Researcher: The target is a sulfotransferase domain-containing protein from Actinomycetes: MRERVPAPVKRIVHFGSRSYGRITAPARMLPSFLICGGQRCGTTSLYRALSAHPVVLKAVLHKGVHYFDTSYHRGMAWYRGHFPLQRTAMKVEQRYGVPAQTFESSPYYMYHPHAVARIARDLPTVRLVVLVRDPVERAYSHHAHELARGFESEPSFAKVLALEPDRLRGQEERLLADPTYYSFAHQHHAYRARGEYARYLAEMAQRVGRERILVVESERFFTDPSSVYAEVLDFLDLPRSTPGLRPPQRPAPPRRDGRGRAP

The starting nanobody, numbered sequentially along its chain, is: EVQLVESGGGVVQPGGSLRLSCAASGFTFSNYVMAWYRQAAGIERELIASITPSGITSYVDSVKGRFTISRDNSENTMYLQMNSLRAEDTGLYYCARLNSWNPDYAYWGQGTLVTVSS

Here is the predicted structure of the unmutated complex.
């Protein structure tokens, strides 16, 4: 018959202390879906909306774990350590009568040369959600973002596009040849390349299967977020209306910064 | 209590076909991802196909194009149509209810034996 208490949880207690996340990993959830990109396409807003759903549990430390792109060498126990405890998932399921789900949002997954293959291999039933935006608008927003973070020093958008081929030369090849190599330029300075979606979507479809990928136009999400959110919920088999569900209340954002973030 | 009962296994020649069934009870079948695993002698169980509540399917490469997973939520039943069977498909086939938050803790049936031999 059945496991009532997972054997790995008992083994963690008996084997002593390691990093907290690795010790408790067998007692934790794995994601049933991922937001894989595109960067600057509205993934943070979608992450926040899904995190407010009563049967959706977010990763415990930050929205993006970056396991399948830059931290894959750390192993599955490390990844799993970022997600909520199974007992929390059981309580949610008991309370609402629907299975709990967990997720993370790492927009570099879409672009990184190894991430999608790793996802398909390690999470064979996972569903992927991707936002795509006008590539020029995405690139413009991306440049402003990296400037604000101090990861880009060239203030001219035209110049960063002209620099991009030289900055990216050889970087993908090194990423492919060395699974531990990190390319700052590939991650942060690919303003044009990350907007060339067709190649990345084709690899996702080949590796994961088209049925397990939802692609949403960011412009639709920006103008009709309720319709897009409902479409995402349907794709993820999440109820649009569950007893006790309440959308998070959104207080008016502070006007001082001009951004529309919720407090 | 969750119960999963497999049927439809048997002996078949290479190139032949079988259809496996899994009758489910004790839970709301339509809310869960369901899967087929297989276990050859001396090997760990492997996931070979899965299907979501809404019918989204996934297959390992070795069975793509040959096996078809399906479900009938009104009958609480999942199926695996296996065509073009090969000797390496021999094994115990398990129906599983996946936990959406942890596939490692699936509920399992007892298994049905498929033998592909000439």
């Amino acid at each position: 018959m059945r496991e009532r208490v997972p054997a790995p949880v008992k083994r963690i207690v008996h084997f002593g202390s390691r990093s907290y996340g690795r010790i408790t990993a067998p007692a934790r959830m794995l994601p049933s879906f991922l937001i894989c990109g595109g960067q600057r396409c509205g993934t943070t807003s979608l992450y926040r909306a899904l995190s407010a759903h009563p049967v959706v549990l977010k990763a415990v430390l930050h929205k993006g774990v970056h396991y399948f792109d830059t931290s894959y060498h750390r192993g599955m126990a490390w990844y799993r350590g970022h997600f909520p405890l199974q007992r929390t998932a059981m309580k949610v399921e008991q309370r609402y009568g629907v299975p709990a789900q967990t997720f993370e949002s790492s927009p570099y997954y879409m672009y990184h040369p190894h991430a999608v293959a790793r996802i398909a291999r390690d999470l064979p039933t996972v569903r992927l959600v991707v936002l795509v935006r006008d590539p020029v608008e995405r690139a413009y927003s991306h440049h402003a973002h990296e400037l604000a973070r101090g990861f880009e020093s060239e203030p001219s958008f035209a110049k960063v596009l002209a620099l991009e081929p030289d900055r990216l030369r050889g970087q993908e090849e090194r990423l492919l040849a060395d699974p531990t190599y990190y390319s700052f330029a590939h991650q942060h300075h690919a303003y044009r390349a990350r907007g060339e979606y067709a190649r990345y979507l084709a690899e996702m479809a080949q590796r994961v299967g088209r049925e397990r990928i939802l692609v949403v136009e960011s412009e639709r999400f920006f103008t009709d977020p309720s319709s897009v959110y409902a479409e995402v919920l349907d794709f993820l088999d999440l109820p649009r209306s569950t007893p006790g569900l309440r959308p998070p209340q959104r207080p008016a954002p502070p006007r001082r910064d001009g951004r529309g973030r919720a407090p | 209590e969750v119960q999963l009962v497999e049927s439809g296994g048997g002996v078949v020649q290479p190139g032949g076909s079988l259809r496996l069934s899994c009758a489910a009870s004790g839970f709301t079948f339509s809310n869960y991802v369901m899967a087929w695993y297989r276990q050859a002698a001396g090997i760990e169980r492997e996931l070979i196909a899965s299907i979501t509540p809404s019918g989204i399917t996934s297959y390992v490469d070795s069975v793509k194009g040959r096996f078809t997973i399906s479900r009938d939520n009104s009958e609480n039943t999942m199926y695996l149509q296996m065509n073009s069977l090969r000797a390496e498909d021999t094994g115990l086939y398990y129906c599983a209810r996946l936990n959406s938050w942890n596939p490692d803790y699936a509920y399992w049936g007892q298994g049905t034996l498929v033998t592909v031999s000439s």

Modeller: Every structure and outcome here reflects a computed view of the interface, and none is a laboratory measurement.

Researcher: What does L98F, in the nanobody's CDR3, do?

Modeller: This mutant is predicted to bind much more tightly, and it becomes the parent sequence. Leucine rests against target T125, and phenylalanine keeps that partner, probably covering it better with its broad, flat ring. The nanobody also shifts. Its R97 gains a salt bridge with target E93, and its N102 settles against target Q86. In exchange, binder L47 leaves target P124, and binder S58 and S100 lose their respective hydrogen bonds to the target's R212 and A100 backbone. The benefit may come from this resettling as well as from the ring itself.

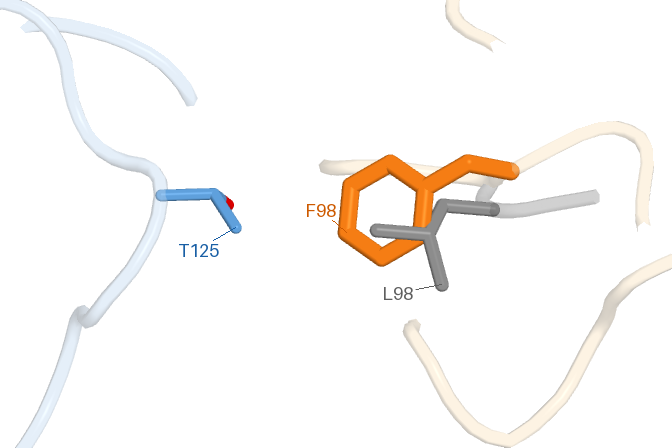
Binder mutation L98F beside target T125, with the old side chain in gray, the new one in orange and the target in blue. The close-ups each come from a single predicted structure, whose polar contacts are dashed; the discussion ignores those that don't recur across predictions.

Researcher: With F98 carried forward, how does S50D in CDR2 fare?

Modeller: It is predicted to be harmful, so S50 stays. Serine and aspartate both only graze target T125. The pose moves, and binder I56 loses its packing against target R212 and F235, while binder S58 trades a hydrogen bond to the backbone of target P124 for one to R212. A plausible reading is that a charge with no partner sits poorly here and disturbs useful packing nearby.

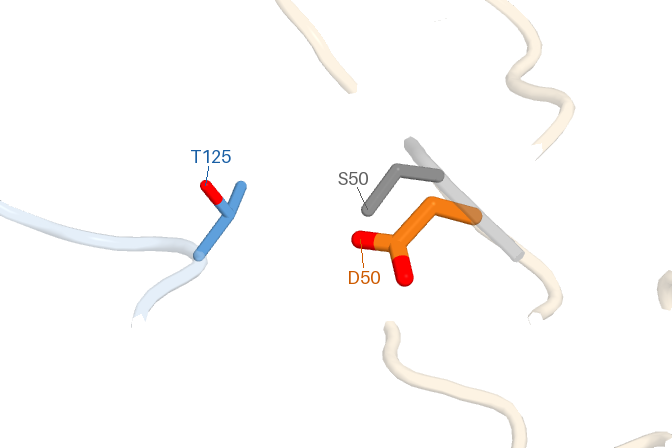
Binder mutation S50D, shown with target T125.

Researcher: What about Y32V in CDR1?

Modeller: The mutant is predicted to bind much more weakly than the parent sequence. Tyrosine donates a hydrogen bond to target E93 and lies against both E93 and target P99. With valine, the nanobody cannot be placed reliably, so there are no new contacts to read. Valine is short and has no hydroxyl, which suggests that it can replace neither the ring's reach nor its hydrogen bond.

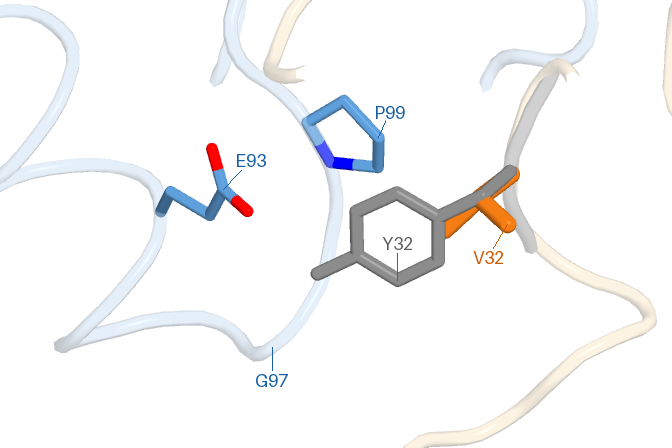
The Y32V mutant laid onto the parent sequence's pose, with target E93, G97 and P99.

Researcher: What happens with N102W in CDR3?

Modeller: Weaker binding is predicted, and the mutation is dropped. Asparagine forms hydrogen bonds with target R80 and Q86 and also leans on Q86. Tryptophan keeps only the packing, and in the altered pose its binder neighbour W101 loses contact with target M90. A small amide seems to suit these polar partners better than a large ring does.

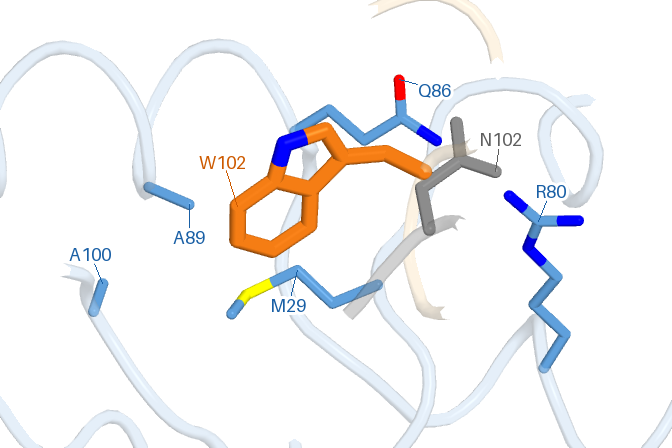
Binder mutation N102W among target M29, R80, Q86, A89 and A100.

Researcher: And N102R at the same position?

Modeller: That is predicted to be very harmful. Arginine makes neither of asparagine's hydrogen bonds and only brushes target Q86 and M90. As the nanobody moves, its I56 comes away from target R212 and its S58 loses the bond to the target's P124 backbone. Like tryptophan, arginine may be too large for the site, and its positive charge near target R80 could add repulsion.

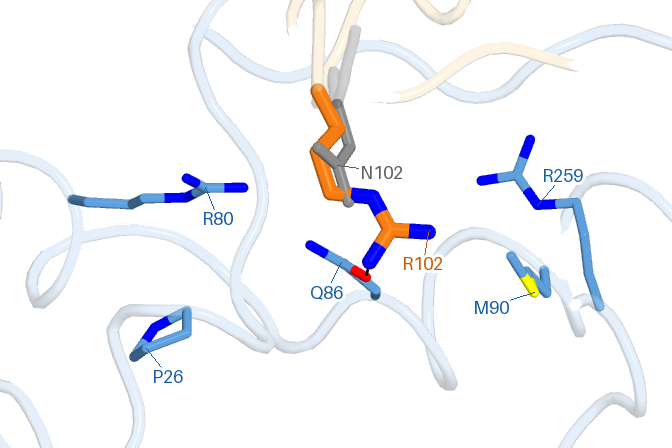
Binder mutation N102R with target P26, R80, Q86, M90 and R259.

Researcher: How does I56W in CDR2 compare with the parent sequence?

Modeller: It is predicted to bind far more weakly. Isoleucine nestles against target E211, R212 and F235, where an aromatic ring and the carbon stretches of two charged side chains can offer a nonpolar surface. The tryptophan mutant has no dependable pose. Its rigid double ring may not fit the space that isoleucine fills, though no contacts are available to confirm that.

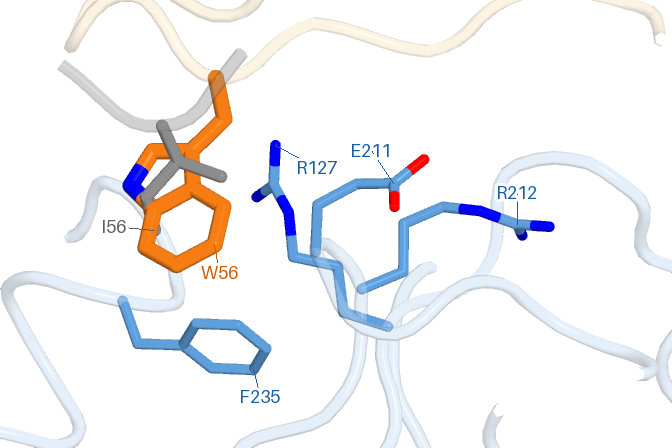
Binder mutation I56W near target R127, E211, R212 and F235.

Researcher: What does P53Q, also in CDR2, do?

Modeller: It is predicted to be harmless but brings no gain, so the parent sequence keeps proline. Glutamine lies against target D237, just as proline does. The pose adjusts and the salt bridge from binder R97 to target E93 disappears, which suggests that this bridge is not essential by itself.

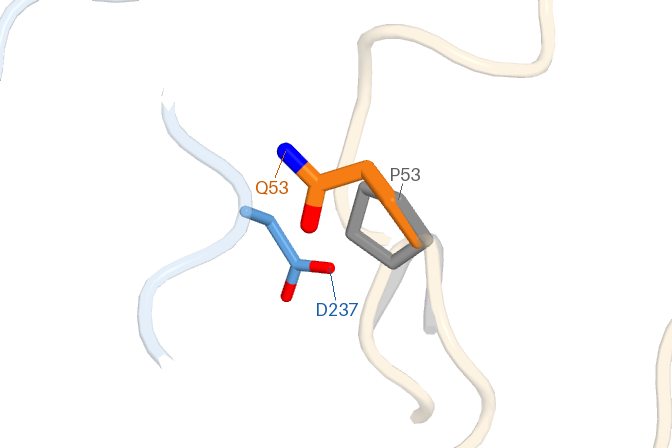
Binder mutation P53Q beside target D237, with the old binder laid onto the new pose.

Researcher: And P53I?

Modeller: Here the prediction is much weaker binding. Where the proline version sits against target D237, the isoleucine version finds no trustworthy placement. Size alone is an unlikely cause, since glutamine is tolerated. Isoleucine branches right next to the backbone, so it may crowd D237 or distort the loop, whereas glutamine is slender at its base and can bend away.

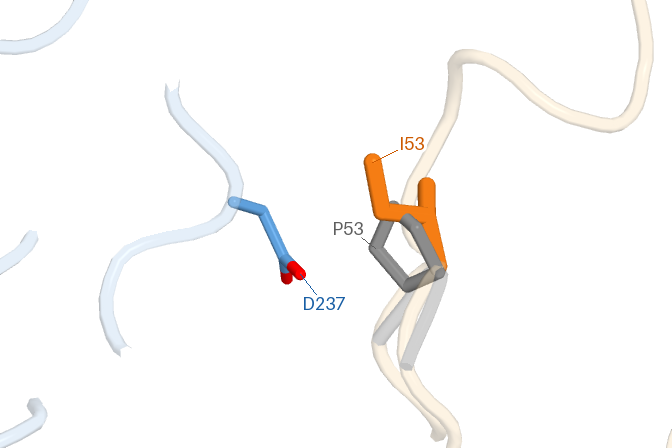
Binder mutation P53I, shown with target D237.

Researcher: What is the outcome for S58T, further along CDR2?

Modeller: Predicted binding is about the same, and serine stays. Serine hydrogen-bonds to the backbone of target P124 and rests on target R212. In a shifted pose, threonine keeps the R212 contact without the hydrogen bond. That bond therefore appears to contribute little, or to be easily compensated.

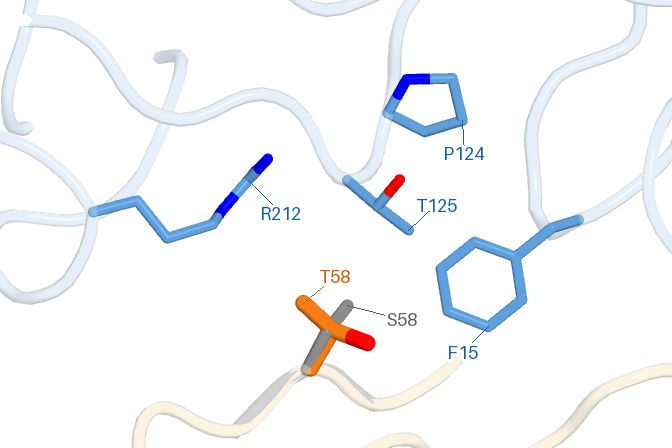
Binder mutation S58T with target F15, P124, T125 and R212, the old binder laid onto the new pose.

Researcher: Back at binder position 53, how does P53H fare?

Modeller: It is predicted to be strongly harmful. No reliable complex emerges, so I cannot say what replaces proline's contact with target D237. Histidine is polar like glutamine, so polarity is apparently not enough. Together with isoleucine, it suggests that stiff bulk projecting close to the backbone fits badly, while compact proline and flexible glutamine are accommodated.

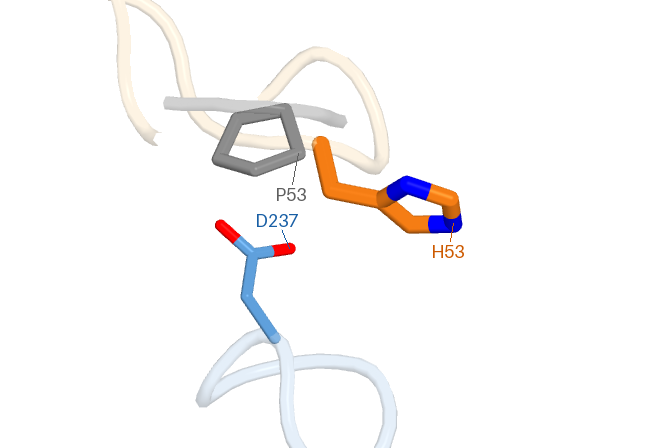
Binder mutation P53H next to target D237.

Researcher: What about Y32W in CDR1?

Modeller: This mutant is predicted to bind much more weakly. Tryptophan still lies on target P99 but loses tyrosine's hydrogen bond and packing with target E93. Binder W101 picks up both kinds of contact with E93, while binder R97 loses its salt bridge to it, and the rearrangement does not make up the deficit. Since valine also fares badly, the site seems to need tyrosine's particular pairing of a ring with a hydroxyl at its tip.

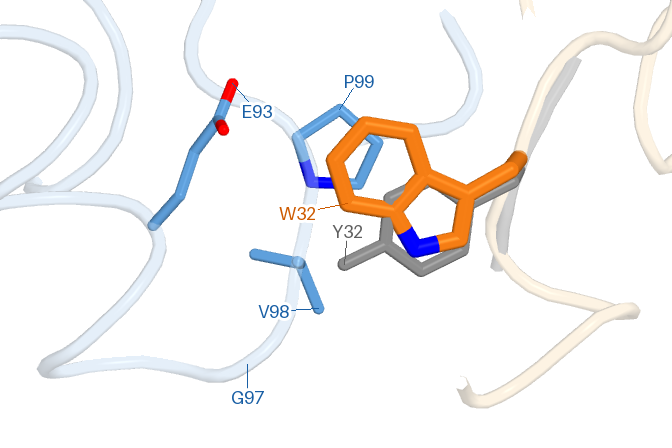
Binder mutation Y32W among target E93, G97, V98 and P99.

Researcher: How does S58H compare?

Modeller: It is predicted to be harmless, with no advantage, and is not carried forward. The pose changes, and histidine retains the hydrogen bond to the target's P124 backbone, lies against target P124 and T125, and forms a hydrogen bond with target R212, which serine only rests on. The added contacts do not improve the outcome, perhaps because removing water from these polar groups costs about as much as the contacts return.

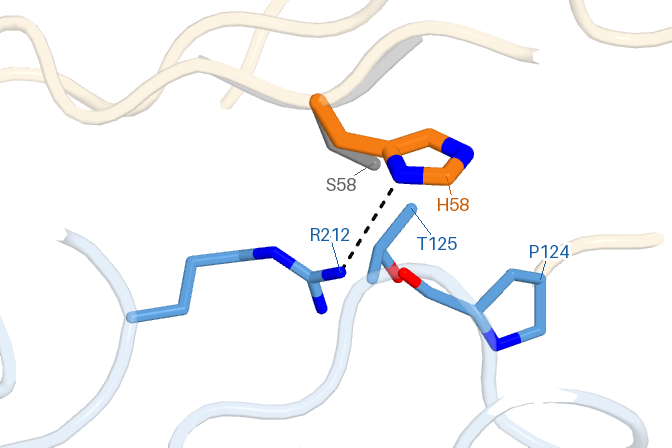
Binder mutation S58H with target P124, T125 and R212.

Researcher: And S58R?

Modeller: Far weaker binding is predicted. Serine's contacts with target P124 and R212 give way to a complex too uncertain to interpret. This position accepts serine, threonine and histidine, all polar and mostly uncharged. Arginine is longer and would bring a full positive charge close to target R212, so repulsion, crowding or both are likely causes.

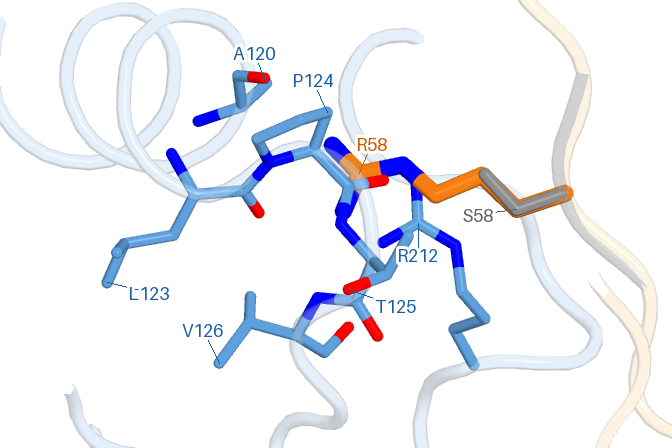
The S58R mutant laid onto the parent sequence's pose, with target A120, L123, P124, T125, V126 and R212.

Researcher: What does V33Q in CDR1 do?

Modeller: It is predicted to be helpful, and it joins F98 in the parent sequence. Valine has no consistent contact with the target, while glutamine just reaches target T125 and R127. The nanobody shifts, and its S58 gives up the hydrogen bond to the target's P124 backbone. A longer, polar side chain may suit these polar neighbours, but such faint contacts do not really explain the gain.

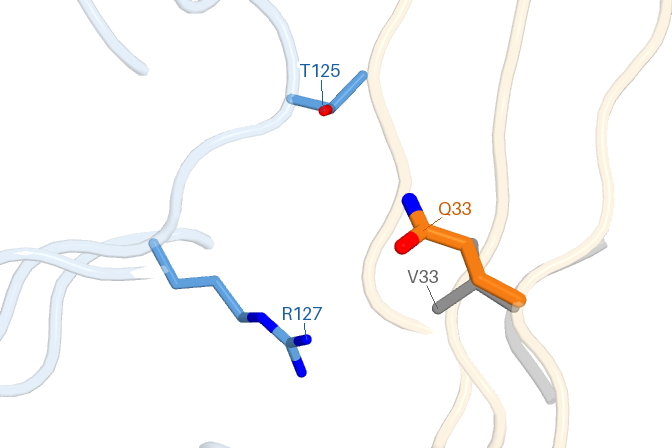
Binder mutation V33Q near target T125 and R127.

Researcher: On that parent sequence, what happens with I56H in CDR2?

Modeller: The mutant is predicted to bind much more weakly, so isoleucine stays. Its packing against target E211, R212 and F235 shrinks to a glancing contact between histidine and F235. In the new pose, binder T52 gains a hydrogen bond to target D237, and binder S58 comes off target T125. With both histidine and tryptophan faring poorly, this patch seems to prefer a branched aliphatic side chain to a flat ring.

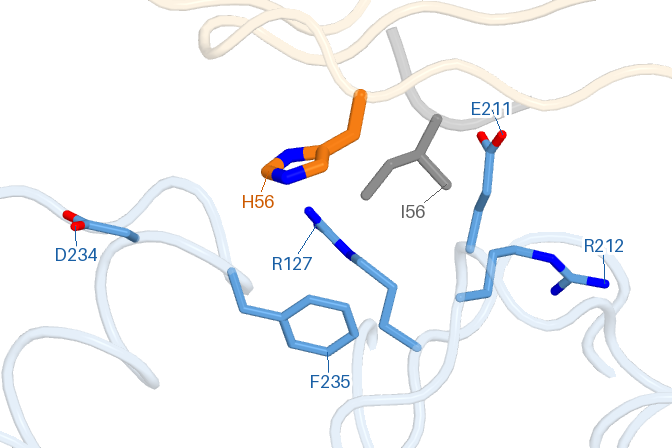
Binder mutation I56H with target R127, E211, R212, D234 and F235.

Researcher: Which design ranks highest overall?

Modeller: The one carrying L98F and V33Q. It is predicted to bind much more tightly than the starting nanobody, and its interface is modelled with confidence. Its sequence is: EVQLVESGGGVVQPGGSLRLSCAASGFTFSNYQMAWYRQAAGIERELIASITPSGITSYVDSVKGRFTISRDNSENTMYLQMNSLRAEDTGLYYCARFNSWNPDYAYWGQGTLVTVSS

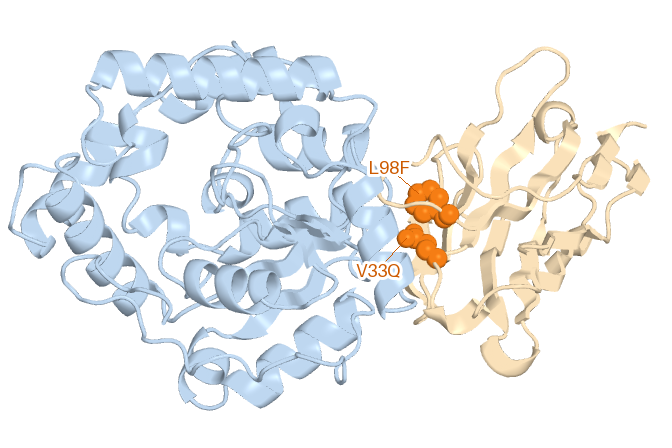
The whole final complex, with the target in pale blue, the binder in pale orange and the changed binder side chains, Q33 and F98, as orange spheres.

Researcher: So what does this target want from a binder?

Modeller: The predictions favor an interface shared among all three loops. In CDR3, they prefer phenylalanine to leucine at position 98, against target T125, and a small amide at 102, beside target Q86. Binder W101 lies against target M29, Q86, A89 and M90 and pairs its backbone with that of target L30, while binder R97 forms a salt bridge with target E93. Neither W101 nor R97 is mutated, so their roles are read from the modelled contacts.

In CDR1, the predictions favor tyrosine at 32, spanning target E93 and P99, and glutamine over valine at 33. In CDR2, they favor isoleucine at 56 against target E211, R212 and F235, proline or glutamine at 53 beside target D237, and serine, threonine or histidine at 58. Binder N31, S54 and T57, also unvaried, add hydrogen bonds to the target's G97 backbone, D237 and E211, respectively.

They disfavor valine or tryptophan at binder position 32, aspartate at 50, stiff projecting bulk at 53, aromatic rings at 56 and large side chains at 102. Arginine fares especially poorly at 58 and 102, each of which already lies near an arginine of the target. Across these mutants, a suitable shape and charge appear to matter more for predicted binding than simply adding contacts.